# Fitting a Nanobody to a DUF3939 Protein

A surface that mixes charges, exposed backbone and hydrophobic patches poses a chemical problem: a binder must cover the greasy parts while replacing the water it strips from polar ones. The target here, a DUF3939 domain-containing protein from Bacillaceae, presents such a site across its helices, strands and loops.

Target sequence: MFFRKARKENKKKEEEEEEVVKEIEATIEEVRTAVNEFALNLDNGISLRSIVLDTHEIDFELLHSYLGGKPNKPFYMSKETFEVFEDPDYPKHIDHCQIACDQYFLETGEEPIVQGDKTRTISYFKLKNYLVKNPPFELFLDPNDRMVTHRKKSN

Starting nanobody: QVQLVESGGGLVQAGDSLRLACAASGISISNAAMGWFRQAPGKEREYIARIRPVGGITYYADSVKGRYTISRDNAKNTAYLQMNSLKPEDTANYYCAAVLGYYRTDDPSDYDYWGQGTQVTVSS

The predicted pose of the binder on its target:
């Protein structure tokens, strides 16, 4: 004997629509905290990349419960480094540069940095065969894990 | 609650091998950078190895390069450190560390989670 289930679906839709997620102001630090809390609740083997759209925008349909609402402006995340940004240009260039740096290192055994540069500025000339388009800003290679960052190391 | 538990330490002779394990719970290591650090008595904590969550790329301090291998098994939620050709200078307490949402890598304070450590002692 099969029971009908259609009677309850309209009520659930109505209640869901009445509880439409409110827009909020959120700081980048609050978004970072929400991303970390979301990542702690992911099952093993599920990638954090799942919250990042093809535009690098964070999909807040998955995160709003960790923030108390959806941010009133977009935030972006790099897929290769899991870093959160307010600027859409950083994550795209960081991801392309990270892939290029990794391939360069795997093929040559060397790091693609400007020779003698203690801040470890990435050399786009060395990466000419690995990058389609040079980033319009300087990027740096972390000495401990070769992660690409836009942040210049301070003294 | 995130917990990292190291195991596999012990007393060995110079030239021996050891494999350390770091079992994680409360965090999926598939989304974390995993690192190994060590601290000898009277010395500052030393970075030794790291493996990124994406691409499986590994990094080693010069003092261990060629002798140590970091790896992970995401299905067991465990990171490993294979240590070969051990020297008395490798004697230290070895710590596993992890970070999510990482945007800086040059400061130990960027690691959110730490294990309790496992002692490795290498006699001559």
């Amino acid at each position: 004997m099969f029971f009908r289930k259609a009677r309850k679906e309209n009520k659930k839709k109505e209640e869901e629509e009445e509880e439409v997620v409110k827009e909020i102001e959120a700081t980048i630090e609050e978004v970072r905290t929400a991303v970390n809390e979301f990542a702690l609740n992911l099952d093993n083997g599920i990638s954090l990349r799942s919250i990042v759209l093809d535009t690098h925008e964070i999909d807040f349909e998955l995160l709003h419960s960790y923030l108390g609402g959806k941010p009133n402006k977009p935030f972006y995340m790099s897929k290769e480094t899991f870093e959160v940004f307010e600027d859409p240009d950083y994550p795209k260039h960081i991801d392309h540069c990270q892939i290029a740096c990794d391939q360069y290192f795997l093929e040559t055994g060397e790091e693609p940095i400007v020779q003698g540069d203690k801040t470890r500025t990435i050399s786009y000339f060395k990466l000419k065969n690995y990058l389609v388009k040079n980033p319009p800003f300087e990027l740096f290679l972390d000495p401990n894990d070769r992660m690409v960052t836009h942040r210049k190391k301070s003294n | 609650q995130v917990q990292l538990v190291e195991s596999g330490g012990g007393l060995v002779q110079a030239g021996d091998s050891l494999r350390l394990a770091c079992a994680a719970s409360g965090i999926s290591i598939s989304n974390a950078a995993m690192g190994w650090f060590r601290q000898a008595p009277g010395k500052e904590r030393e970075y030794i190895a790291r493996i990124r969550p994406v691409g499986g790329i590994t990094y080693y301090a010069d003092s261990v390069k060629g002798r140590y291998t970091i790896s992970r098994d995401n299905a067991k939620n465990t990171a490993y450190l294979q240590m070969n050709s051990l020297k008395p200078e490798d004697t230290a307490n070895y710590y596993c560390a992890a970070v999510l949402g990482y945007y800086r890598t040059d400061d130990p304070s960027d690691y959110d989670y730490w294990g309790q450590g496992t002692q490795v002692t290498v006699s001559s």

Numbering is sequential along each chain and follows no antibody scheme. All structures and binding effects are computed, with no experimental measurements. Each design is made from, and compared with, the best so far, called the template.

## Design 1: Y59W

Binder Y59, in CDR2, lies against target N144 and D145. Tryptophan here is expected to enhance affinity, and the design becomes the template. W59 rests on target N144 alone, so the benefit may come from its broader ring covering that residue more snugly.

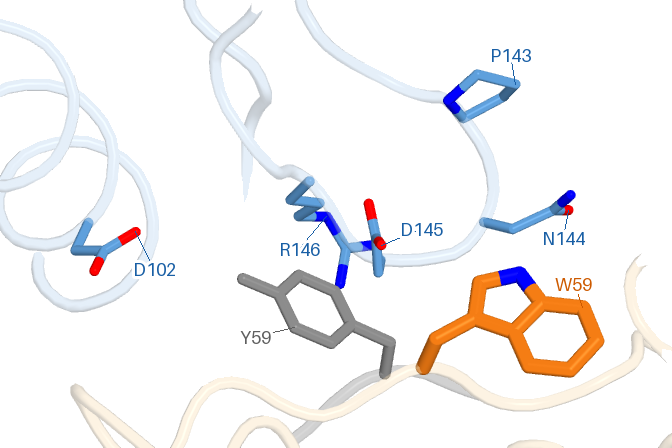
Y59W beside target P143, N144 and D145, with the old side chain gray, the new one orange and target residues blue. Dashes in these pictures mark polar contacts in a single prediction; the discussion ignores those that don't recur across predictions.

## Design 2: R52N

In CDR2, binder R52 forms a salt bridge with target D102, hydrogen-bonds to Q98 and the R146 backbone, and leans on D145 and M147. A large reduction in affinity is expected from asparagine, and the template stands. The complex can no longer be modelled reliably, probably because a short, neutral amide lacks arginine's reach and charge.

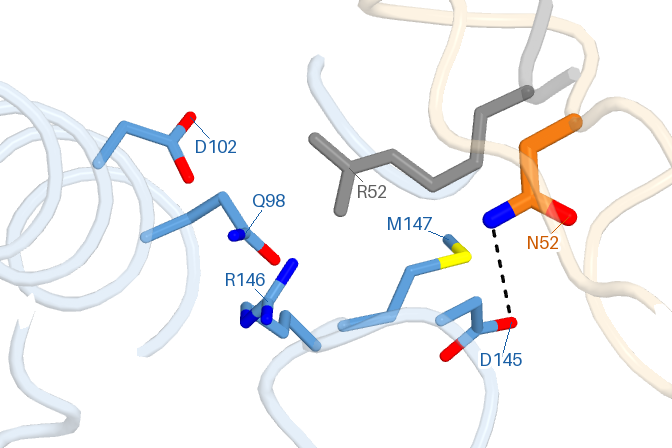
R52N among target Q98, D102, D145, R146 and M147.

## Design 3: P108A

Binder P108, in CDR3, only grazes target N144. Alanine is expected to reduce affinity and is not kept. A108 has no lasting contact, while binder R50 gains contacts with target N144 and binder R104 approaches the like-charged target K153. Proline may help by stiffening the loop.

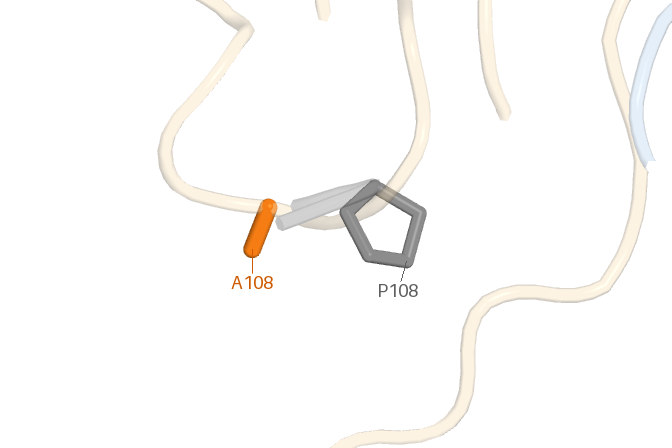
P108A, with the old binder laid onto the new pose and no target residue near enough to draw.

## Design 4: I27H and Y102K

Binder I27, in CDR1, touches target L40, while binder Y102, in CDR3, touches target E83 and hydrogen-bonds to R151. Together the substitutions are expected to enhance affinity greatly, and both enter the template.

H27 keeps the contact with target L40 and adds a hydrogen bond to N41, whereas K102 makes no consistent contact. Binder S28 gains a backbone hydrogen bond with target L40, binder N31 reaches target F82, and binder W59 bonds to the target N144 backbone. Better seating of CDR1 is plausible, but neither substitution can be credited alone.

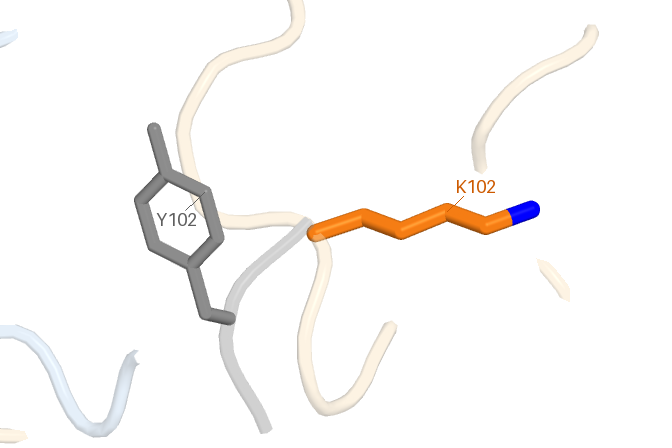
Y102K, with the old binder laid onto the new pose and no target residue within drawing range.

## Design 5: R50K and Y113I

Binder R50, in CDR2, forms a salt bridge with target D145, and binder Y113, in CDR3, brushes target L40. The pair is expected to reduce affinity, so neither is retained.

K50 preserves the salt bridge, but I113 has no steady partner. Binder W59 shifts its hydrogen bond from the target N144 backbone to that of P143, and binder Y103 and D106 lose contacts with target M147 and N144, respectively. Either substitution could be responsible.

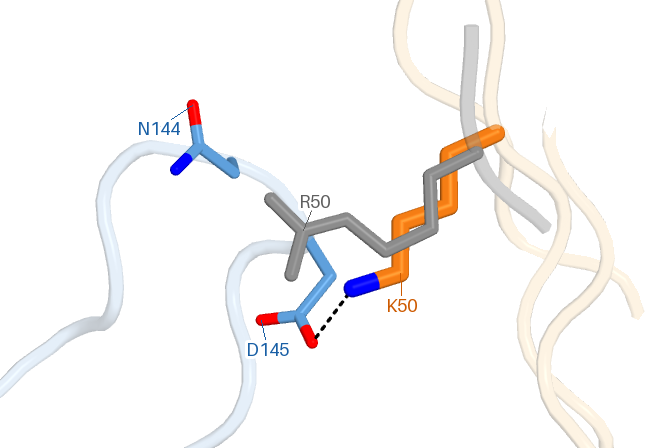
R50K next to target N144 and D145.

## Design 6: I57L

Binder I57, in CDR2, sits against target D102. Leucine is expected to leave affinity essentially unchanged, and the template keeps isoleucine. L57 makes the same contact, as might be anticipated for an isomer. Binder Y103 gains contacts with target E83 and R151, perhaps offsetting the lost hydrogen bond between binder R52 and target Q98.

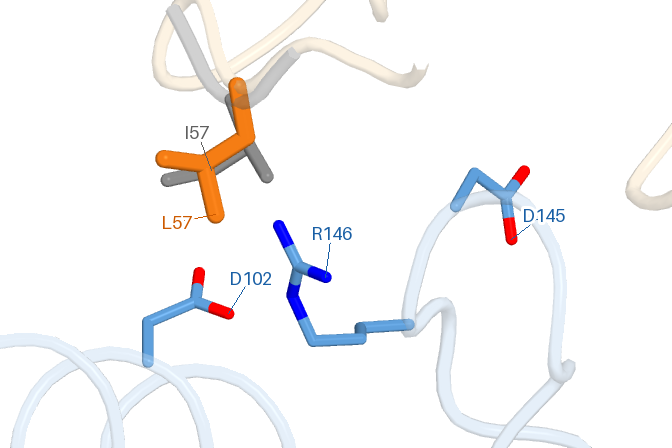
I57L near target D102, D145 and R146.

## Design 7: I57G

This substitution removes the binder side chain that rests on target D102. Enhanced affinity is expected, and G57 joins the template.

Glycine merely skims target D145 and R146. However, binder R52 gains a hydrogen bond to the target D145 backbone, the binder L100 backbone bonds to target N36, and binder D106 pairs with target K153. Hydrogen bonds to target Q98 and N144 are lost. Removing bulk may let the loops settle more comfortably.

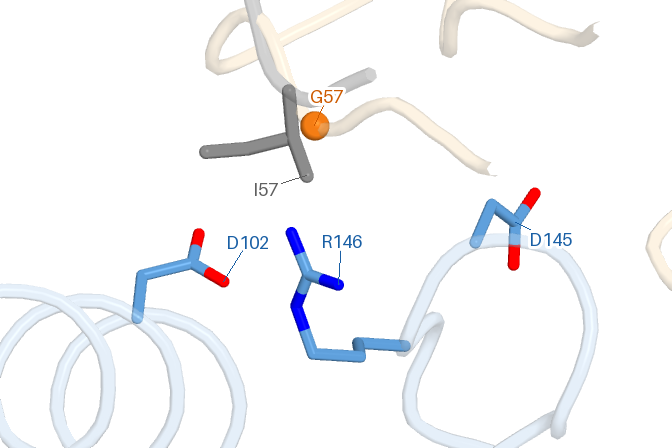
I57G alongside target D102, D145 and R146.

## Design 8: S28I

Binder S28, in CDR1, shares a backbone-to-backbone hydrogen bond with target L40. Isoleucine is expected to reduce affinity sharply and is dropped. No dependable pose emerges. Although the bond uses no side-chain atoms, a branched side chain could prevent the close approach it requires.

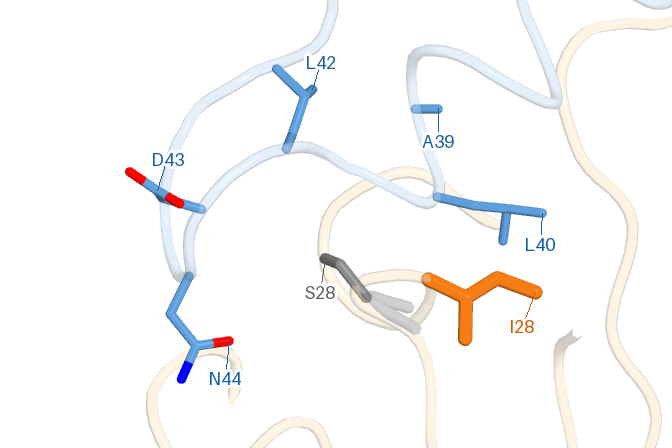
S28I beside target A39, L40, L42, D43 and N44.

## Design 9: N31D

Binder N31, in CDR1, hydrogen-bonds to the backbone of target I46 and L48 and nestles against S47, L48 and F82. With aspartate, expected affinity falls steeply, and the template is unchanged. The binder's placement becomes uncertain. Aspartate has nearly the same shape, but loses the amide's hydrogen-bond donor and would probably bury a charge.

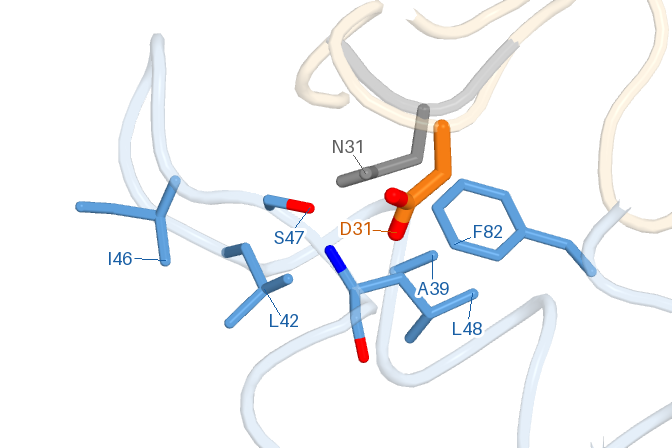
N31D, laid onto the earlier design's pose, near target I46, S47, L48 and F82.

## Design 10: G57D and W59Q

In CDR2, binder G57 lightly touches target D145 and R146, while binder W59 covers target N144 and bonds to the P143 backbone. This combination is expected to reduce affinity substantially and is set aside.

D57 forms a salt bridge with target R146 but lies near the like-charged D102. Q59 keeps tryptophan's contacts and adds a bond to the target D145 backbone. Elsewhere, links from binder N74 to target G45 and from binder D106 to target K153 disappear. Repulsion or loss of the ring could outweigh the new bonds, and this design cannot separate the two.

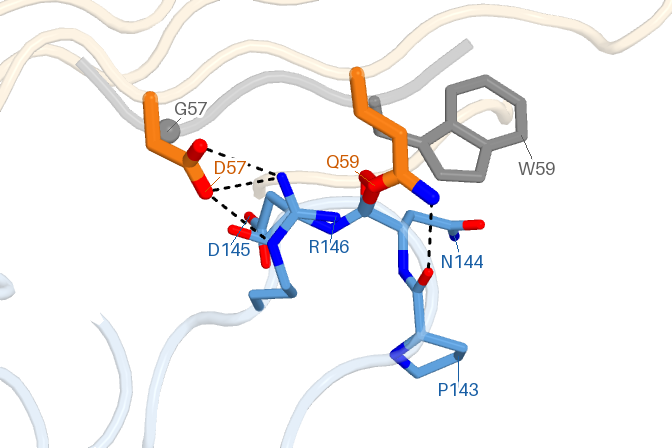
W59Q and G57D with target P143, N144, D145 and R146.

## Design 11: S30W and L100V

Binder S30, in CDR1, touches target G45 and bonds to its backbone. Binder L100, in CDR3, lies on target N36 and L40, with a backbone hydrogen bond to N36. The expected result is a severe reduction in affinity, so the template stays. The pose is unresolved: tryptophan might crowd the target loop, valine might fall short of the helix, or both.

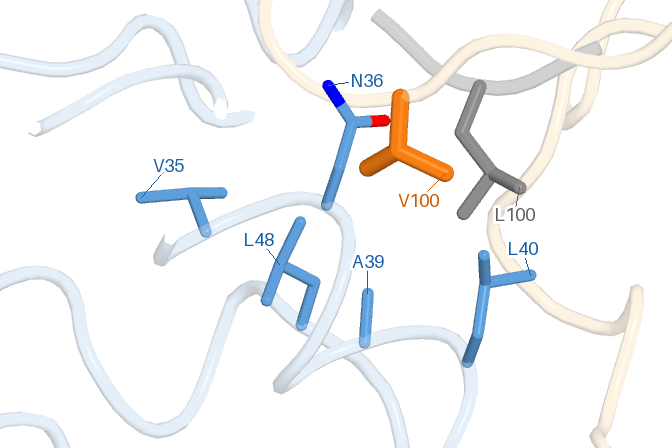
L100V facing target N36, A39 and L40.

## Design 12: N31M

Methionine replaces the binder amide that bonds to the backbone of target I46 and L48. It is expected to reduce affinity markedly and is not adopted. No reliable complex is obtained. Since methionine is uncharged, the result suggests that the amide's size and hydrogen bonding matter beyond simply avoiding charge.

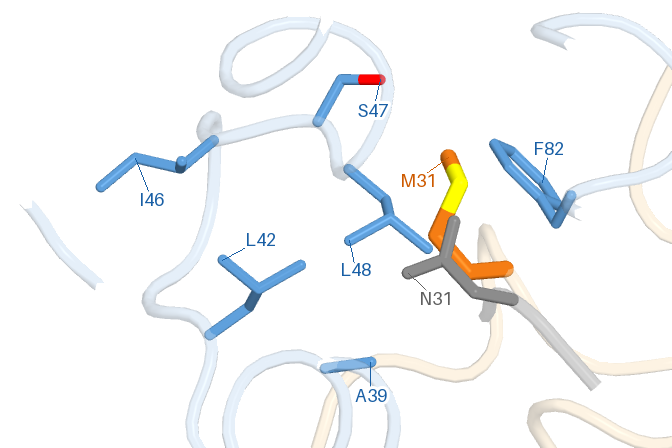
N31M among target I46, S47, L48 and F82.

## Design 13: Y103I

Binder Y103, in CDR3, lies across target E83 and R151. Little change in affinity is expected with isoleucine, and tyrosine remains in the template. I103 only brushes target D142 and M147, and binder L100 loses its bond to target N36. The contacts do not explain this tolerance, but the ring appears dispensable.

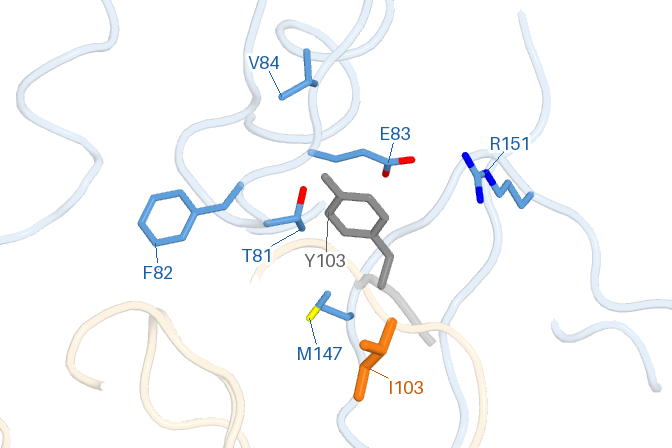
Y103I near target E83, M147 and R151.

## Design 14: S28V

Valine replaces binder S28, whose backbone pairs with that of target L40. The substitution is expected to reduce affinity heavily, and serine stays. The model finds no convincing pose. Valine and isoleucine both branch at the beta carbon and lack serine's hydroxyl, so crowding or lost polarity could explain both results.

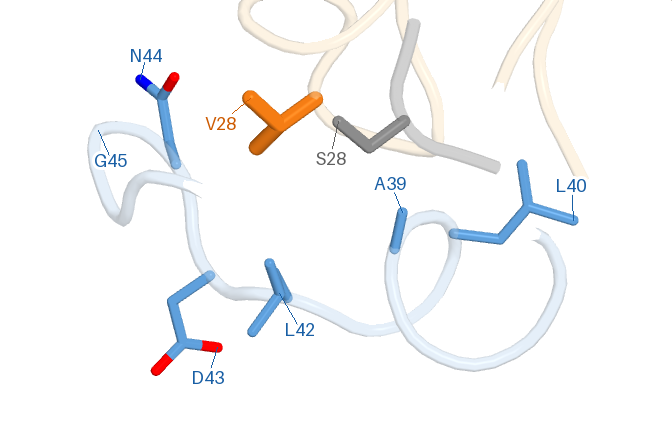
S28V close to target L40, L42, D43, N44 and G45.

## Design 15: G57K

Lysine is placed at binder G57, on the fringe of target D145 and R146. A large drop in affinity is expected, and glycine is retained.

K57 touches target D102 without forming a salt bridge. Binder W59 and D106 gain contacts with target N144, but binder S30, R52 and L100 lose contacts with target G45, D145 and N36, respectively. A positive charge may sit poorly near binder R52 and target R146, where neutral isoleucine and leucine are better tolerated.

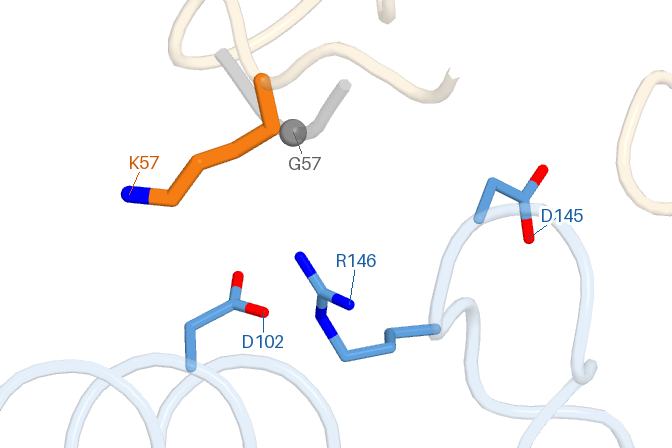
G57K beside target D102, D145 and R146.

## What this target asks of a binder

The best design comes from Design 7 and carries I27H, I57G, Y59W and Y102K. Its interface is modelled with confidence, and its predicted affinity is far above that of the starting nanobody.

Final sequence: QVQLVESGGGLVQAGDSLRLACAASGHSISNAAMGWFRQAPGKEREYIARIRPVGGGTWYADSVKGRYTISRDNAKNTAYLQMNSLKPEDTANYYCAAVLGKYRTDDPSDYDYWGQGTQVTVSS

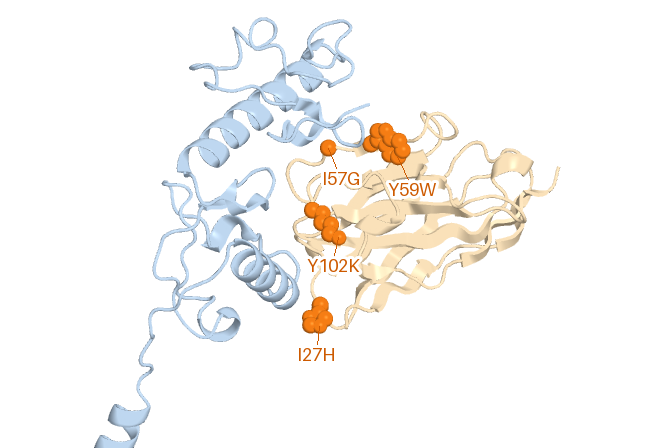
The final complex, with the target pale blue, the binder pale orange and side chains that differ from the start as orange spheres.

Along target L40 to L48, the predictions favor a close, polar fit to exposed backbone. Keep serine at binder position 28 and asparagine at 31, avoiding branched hydrophobes at the former and aspartate or methionine at the latter. Binder H27, S30 and L100 also contact this part of the target, though each was varied only in a pair.

At target D102 and the P143 to M147 stretch, the predictions favor a long cation at binder position 52, glycine at 57 and a broad aromatic ring at 59. Binder R50 pairs with target D145, and P108 is worth keeping despite its slight contact. Position 103 tolerates isoleucine. Avoid shortening binder R52 or putting a charge at 57, even with an opposite charge nearby, although the evidence against aspartate there comes only from a double substitution.